# Fitting a minibinder to an acireductone dioxygenase surface

How does a small protein grip a surface where acidic side chains lie beside an aromatic ring and an exposed loop? Charges need partners, and any polar group that gives up water needs something in return. Here the target is a probable inactive acireductone dioxygenase from Chromadorea, or possibly one domain of it, and the binder has 63 residues. All structures and changes in binding described here are predicted, not measured.

Target sequence: MVQIWQMEAYPCGDPRLPHHLFPPKMINPDELAKRTGTLYWKLDVSDQIGLSKRLTLLKKERSFKREDVFTLDAETTANFQDKIEELFEESCIAEDQARMIIDGCAYYDVEDKDGNWVRILCENGDLILIPAHTNFRFTTTPKNFVKMRRFFKDTENNTD

Starting binder: MKIYRIEKAKIKFNEKRGHYAVVLRARALESGEQDRFWFPYPKSLGLTAAEMLELAAERLAQQ

This is the structural model for those sequences.
């Protein structure tokens, strides 16, 4: 079961800690979708046919035209500290974006309709779609490692 | 509890949210690992850059 929880709007200290509210407020994927429009799937990476079919439908429905493989690893990534700092900046992009975690883990934070923030622990096989015009943030966990496929509508710089 | 040496500090402003964030890059003395910390300060507090840096360093020391 994917772990999703409400968090404080601007977490103090180390962003890679969980930042649960007190008491903790866990939510499920249906609530995530209702509150933020963010969609979640758990994909079976060992089912190559099912995986390919799901991703083909996603790309067609959302007009994703480009993808890459993005790795963030404290041990090997050049300028890791600058990159992770930049990625935690609050962002809002004018198009849908999707990310599938293929190794490691990361947090995606998204703001809901009421200005509350929710944090998604994304792990291997997790696919999320963040709708256009949604405020979001990204960070690793303390493991400082994630590998993901990223899906974009445009081949240019208007995604990330 | 880790003890840190601050190696770099930045102050960022989020115009949409009306607050500053002090971003500290610090190195844990025992492990040598570099960690990052974010501390928000609403613009309405009227803090100077020097005051925000001092407050953020104090909060880091309390980690």
């Amino acid at each position: 079961m994917v772990q999703i929880w409400q968090m404080e709007a601007y977490p103090c200290g180390d962003p890679r800690l969980p930042h649960h509210l007190f008491p903790p407020k866990m939510i499920n994927p249906d609530e995530l979708a209702k509150r933020t429009g963010t969609l979640y799937w758990k994909l079976d990476v060992s089912d190559q046919i099912g995986l390919s079919k799901r991703l083909t439908l996603l790309k067609k429905e959302r007009s994703f035209k480009r993808e890459d493989v993005f790795t963030l690893d404290a041990e090997t990534t050049a300028n890791f500290q600058d990159k992770i700092e930049e990625l935690f900046e609050e962002s809002c992009i004018a198009e849908d974006q999707a990310r599938m975690i293929i190794d490691g883990c990361a947090y995606y934070d998204v703001e809901d309709k009421d200005g509350n923030w929710v944090r998604i622990l994304c792990e291997n096989g997790d696919l999320i779609l963040i709708p256009a015009h949604t405020n979001f943030r990204f960070t690793t966990t303390p493991k400082n490692f994630v590998k993901m496929r990223r899906f974009f509508k445009d081949t240019e710089n208007n995604t990330d | 509890m880790k003890i840190y040496r601050i190696e770099k500090a930045k102050i960022k402003f989020n115009e949409k949210r009306g607050h500053y964030a002090v971003v500290l890059r610090a190195r844990a003395l025992e492990s040598g690992e570099q960690d990052r910390f974010w501390f928000p300060y609403p613009k309405s507090l009227g803090l100077t850059a020097a005051e925000m840096l001092e407050l953020a360093a104090e909060r880091l020391a309390q980690q």

Each mutant is made from the running best and compared with it.

## R17Q

Q: The binder's loop residue R17 forms salt bridges with target E90 and E111. Would you be able to tell me whether R17Q damages the interface?

A: Yes, predicted binding suffers badly, and the starting design stays. The mutant cannot be placed reliably on the target. Glutamine is shorter and neutral, so it probably cannot hold the two carboxylates.

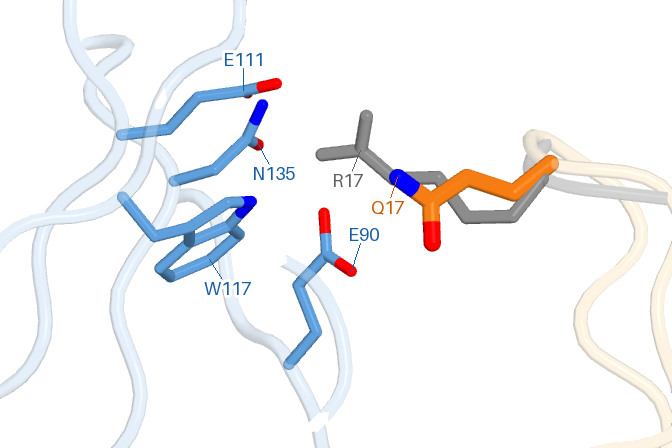
R17Q, laid onto the earlier pose near target E90, E111, W117 and N135, with the old side chain gray, the new one orange and target residues blue. These views use one predicted model apiece and draw its polar contacts as dashes; the text follows the consensus of the predictions, so the two can differ.

## F37R and Q63P

Q: Binder F37, in strand 3, rests against target G13 and D14, while the terminal Q63 has no lasting contact. Tell me if F37R with Q63P compromises binding.

A: Yes, predicted binding is compromised, and both changes are dropped. R37 gains a salt bridge to target D14 but sits near the positive target R16, and binder K12 loses target E85. Repulsion may contribute, though neither change is tested alone.

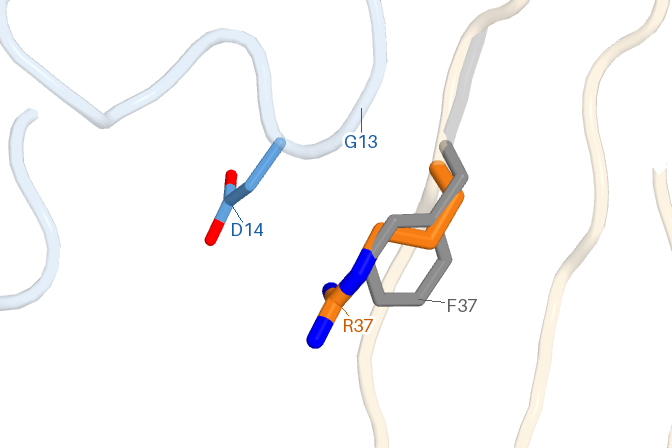
F37R beside target G13 and D14.

## K10Y

Q: Binder K10, in strand 1, makes a salt bridge with target E85. Is K10Y an upgrade?

A: No, a predicted downgrade, so lysine stays. The tyrosine touches and hydrogen-bonds to E85, but binder K12 loses its bridge to that glutamate. One neutral hydrogen bond seems a poor exchange for two charge pairs.

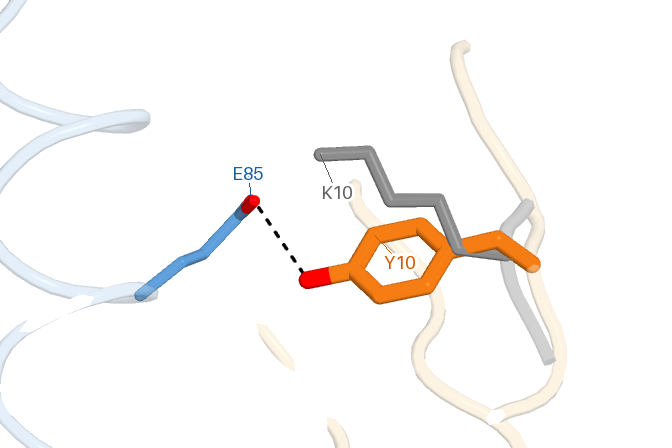
K10Y beside target E85.

## R25A

Q: Binder R25, in strand 2, touches target Q81 and forms salt bridges with D82 and E85. True or false: R25A makes this a weaker binder.

A: False, it is predicted to bind much more strongly and becomes the running best. A25 makes no lasting contact, but binder R36 now pairs with target D82, giving up a hydrogen bond to Q81. Perhaps the two arginines crowded each other, and one serves this patch better.

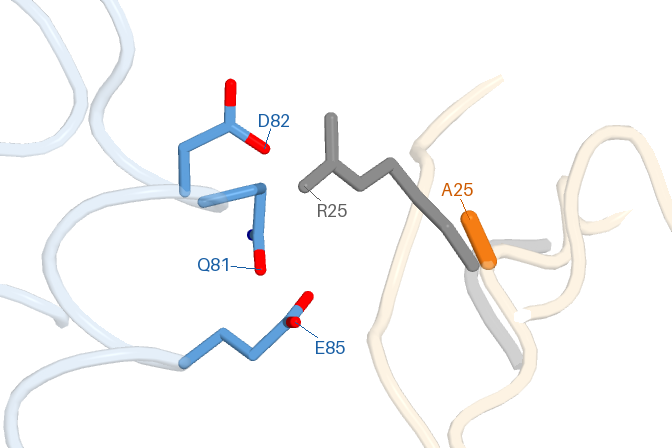
R25A near target Q81, D82 and E85.

## K12R and R17K

Q: Binder K12, in strand 1, pairs with target E85 and E89. Binder R17 bridges target E90 and E111 and now touches Y10. Would you kindly tell me whether K12R with R17K is a gain or a loss?

A: Seemingly a large loss, with no dependable pose predicted, and neither change is kept. Both charges survive, so reach or hydrogen-bond geometry probably matters too. Either change could be responsible.

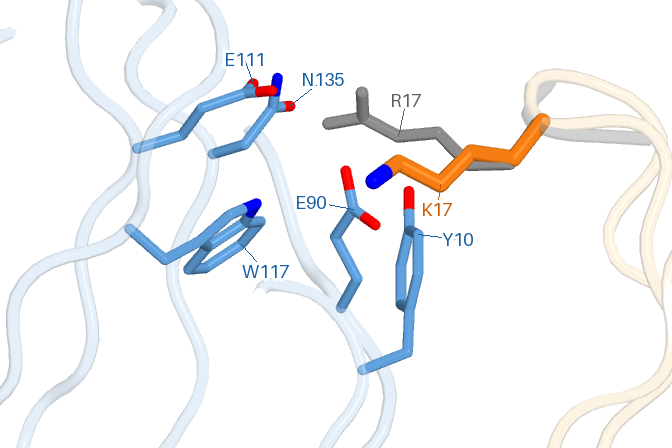
R17K, laid onto the earlier pose near target Y10, E90, E111, W117 and N135.

## H19I

Q: Binder H19, in strand 2, lies against target Y10. Can you tell me whether H19I damages the interface?

A: No, it is predicted to benefit binding and joins R25A in the running best. I19 keeps the contact with target Y10, while binder R17 lets go of that ring. Isoleucine plausibly offers a more hydrophobic partner, and its branched shape suits a strand.

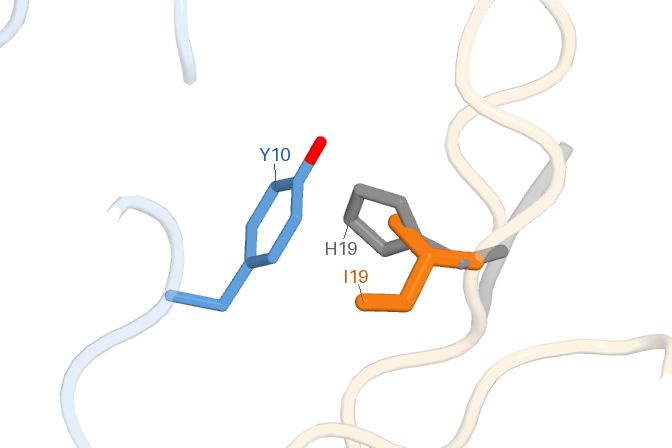
H19I beside target Y10.

## G18Q

Q: Binder G18, in strand 2, has no regular contact with the target. Tell me if G18Q compromises binding.

A: No, predicted binding is intact but no better, so glycine stays. The glutamine finds no partner either, which probably explains the indifference.

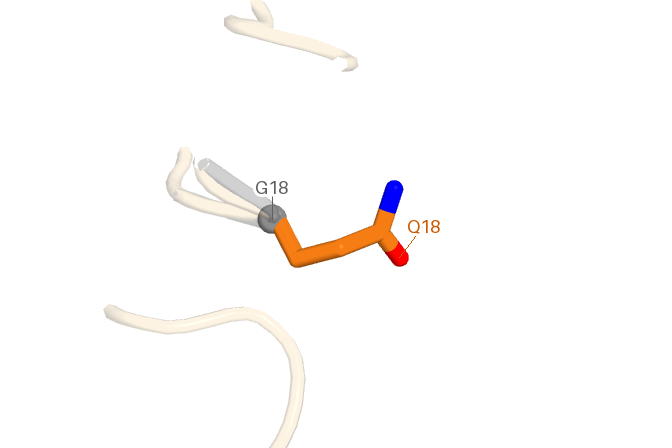
G18Q, with no target residue close enough to be drawn.

## F39K

Q: Binder F39, in strand 3, lies against target G13. Is F39K an upgrade?

A: No, it is a computed downgrade and is discarded. K39 touches target C12 instead, and binder W38 loses contact with target E89. Glycine and cysteine offer lysine no countercharge, so a nonpolar ring may fit here better.

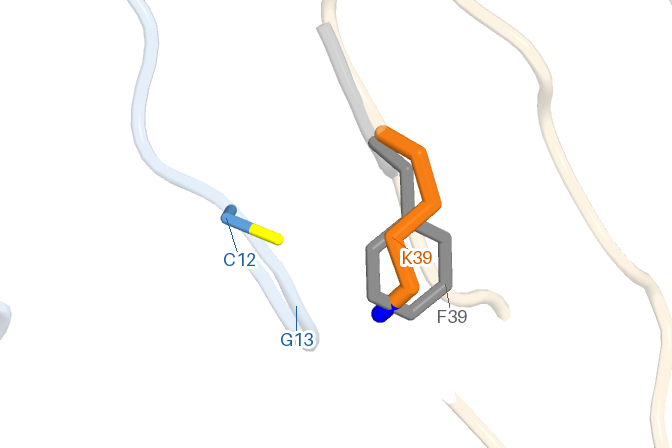
F39K near target C12 and G13.

## K12F

Q: Binder K12 lies along target E85 and E89, forming salt bridges with both. True or false: K12F weakens binding.

A: True, predicted binding becomes far weaker, and lysine stays. F12 still touches both glutamates but cannot pair with their charges. Covering carboxylates without compensation is the likely cost.

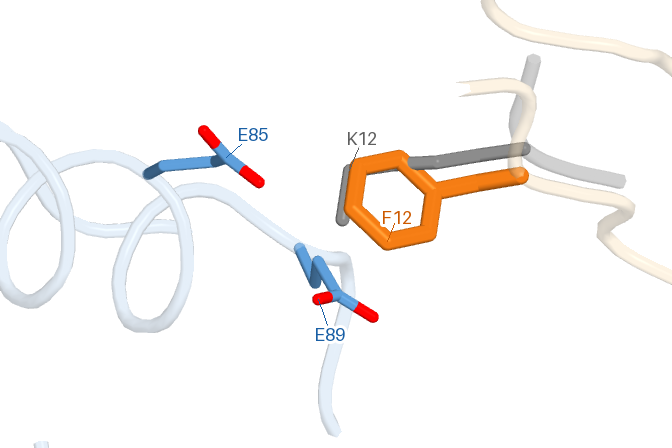
K12F beside target E85 and E89.

## W38V

Q: Binder W38, in strand 3, contacts target P15, E85, F88 and E89, and its backbone hydrogen-bonds to that of G13. In your view, is W38V a gain or a loss?

A: A large predicted loss, so tryptophan stays. The binder adopts a different pose, with V38 against target Y10 and C12. The broad indole probably anchors the binder between the target's loop and helix, a gap too wide for valine.

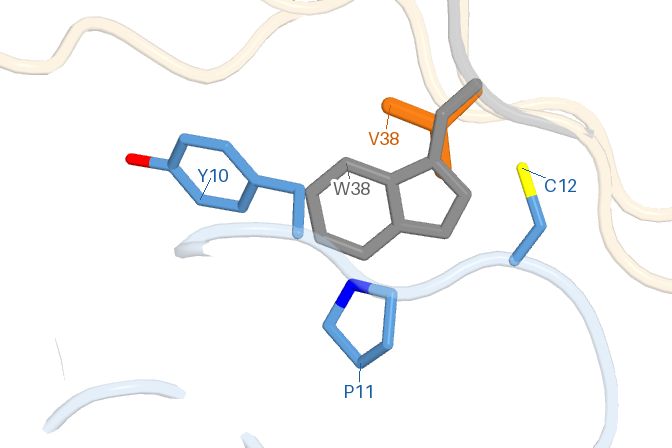
W38V near target Y10, P11 and C12, with the old binder laid onto the new pose.

## P40R

Q: Binder P40, in strand 3, nestles against target Y10 and C12. Would you be able to tell me whether P40R damages the interface?

A: Yes, modelled binding suffers greatly, and proline stays. R40 retains only target Y10, while binder N14 loses its hydrogen bond to target E90. A long, charged chain seems to unsettle a spot suited to a compact ring.

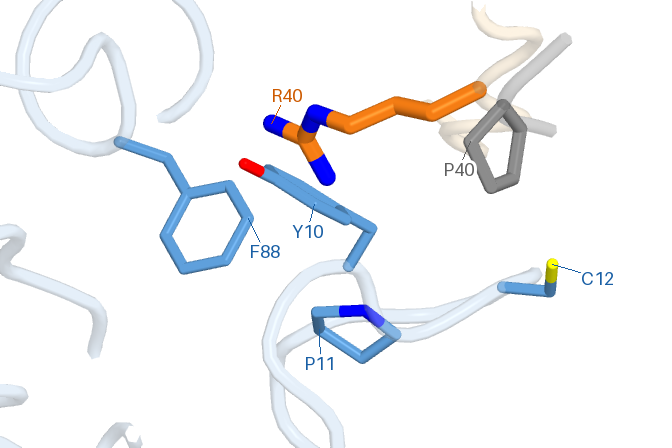
P40R near target Y10, P11, C12 and F88.

## V23A

Q: Binder V23, in strand 2, sits against target E85. Tell me if V23A compromises binding.

A: Yes, it is predicted to, so valine stays. Alanine only grazes E85, and binder K10 also loses close packing with it. Valine's bulk probably helps seat the glutamate among its positive partners.

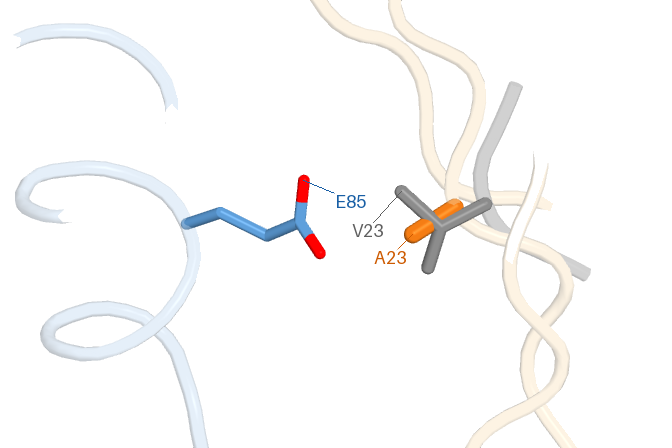
V23A beside target E85.

## Q34E and D35I

Q: In strand 3, binder Q34 has a backbone hydrogen bond to target Q81, and binder D35 forms a salt bridge with target R16. Is Q34E with D35I an upgrade?

A: Yes, a predicted upgrade, and both enter the running best. E34 keeps the hydrogen bond and presses closer to Q81, I35 rests on target D14, and binder E33 takes over the bridge to R16. Removing an acid near D14 may help, but the credit cannot be divided between the changes.

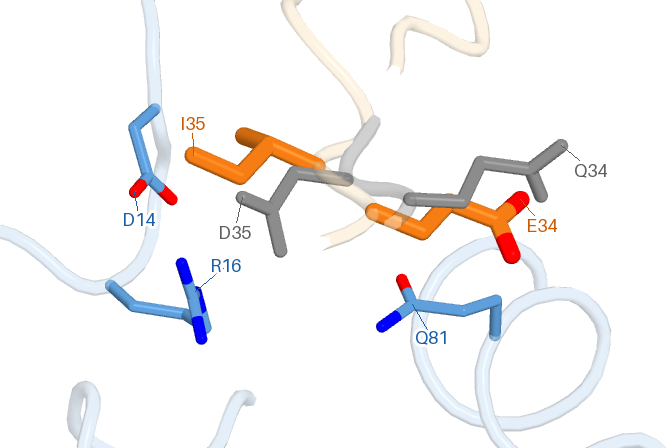
D35I and Q34E near target D14, R16 and Q81.

## R59I

Q: Binder R59, in the helix, only brushes target C12. True or false: R59I makes this a weaker binder.

A: False; predicted binding barely shifts, and arginine is retained. I59 has no lasting contact, while binder F39 now touches target C12. Position 59 appears peripheral.

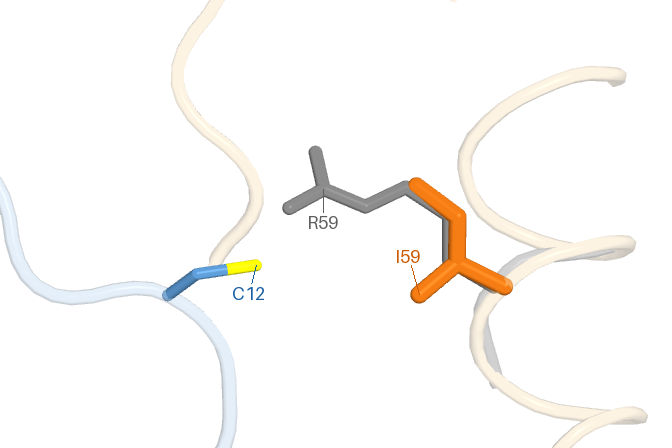
R59I near target C12.

## E33K

Q: Binder E33, in strand 3, pairs with target R16. Would you kindly tell me whether E33K is a gain or a loss?

A: Seemingly neither; the prediction is a wash, and glutamate stays. The bridge disappears, while binder K10 gains one to target D82. That may compensate, or the original pair may be worth little.

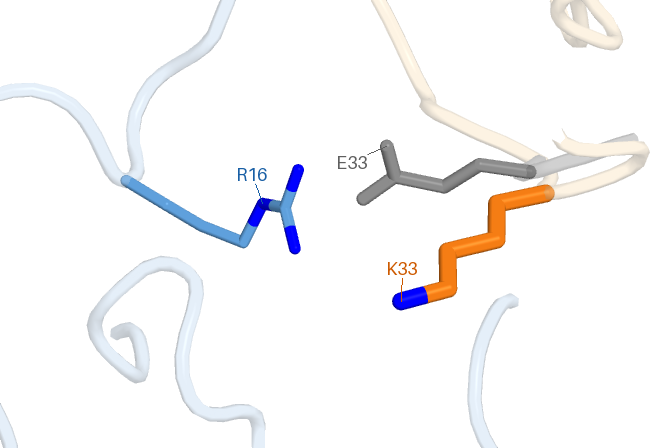
E33K near target R16.

## E33Q

Q: Binder E33 still holds its salt bridge to target R16. Can you tell me whether E33Q damages the interface?

A: No, binding is expected to hold about level, and the running best is unchanged. Q33 just skims target R16, P142 and N144. Since both reversing and removing the charge are tolerated, this bridge looks dispensable.

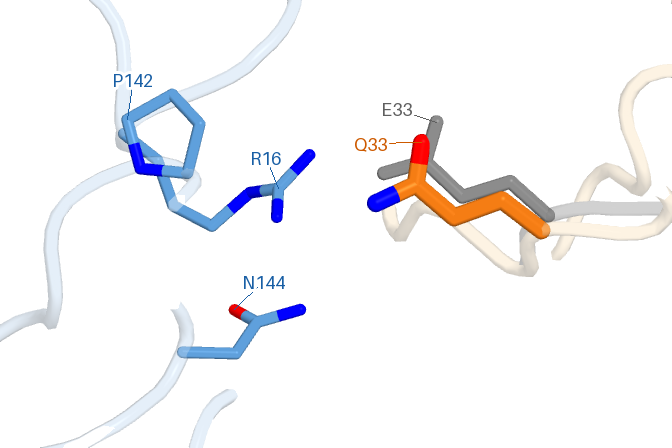
E33Q near target R16, P142 and N144.

## The final design

The best design overall carries H19I, R25A, Q34E and D35I. It is predicted to bind far better than the start, and its interface is modelled with confidence.

Final binder: MKIYRIEKAKIKFNEKRGIYAVVLAARALESGEEIRFWFPYPKSLGLTAAEMLELAAERLAQQ

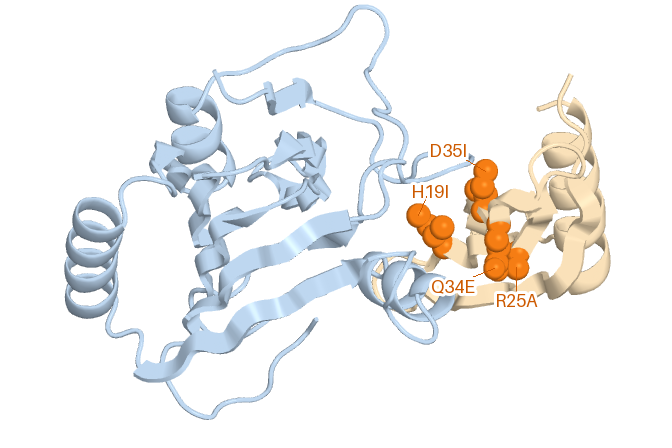
The final complex, with the target pale blue, the binder pale orange and side chains that differ from the start as orange spheres.

## What this target wants

The predictions favor well-placed positive charges on the binder: K10 and K12 at target E85 and E89, and R17 at target E90 and E111. Near target D82, they prefer a small residue at binder position 25, leaving R36 to make the salt bridge.

They also favor closely fitted nonpolar side chains. Binder W38 spans the target's loop and helix, P40 and I19 meet target Y10, V23 supports target E85, and F37 and F39 are best left aromatic among the options tried. Binder E34 and I35 are favored as a pair, while positions 18, 33 and 59 tolerate the changes tested.

The predictions argue against neutralizing binder positions 10, 12 or 17, shrinking 23 or 38, and placing long positive chains at 39 or 40, and possibly 37. They also warn against treating lysine and arginine as interchangeable, or assuming that every salt bridge helps.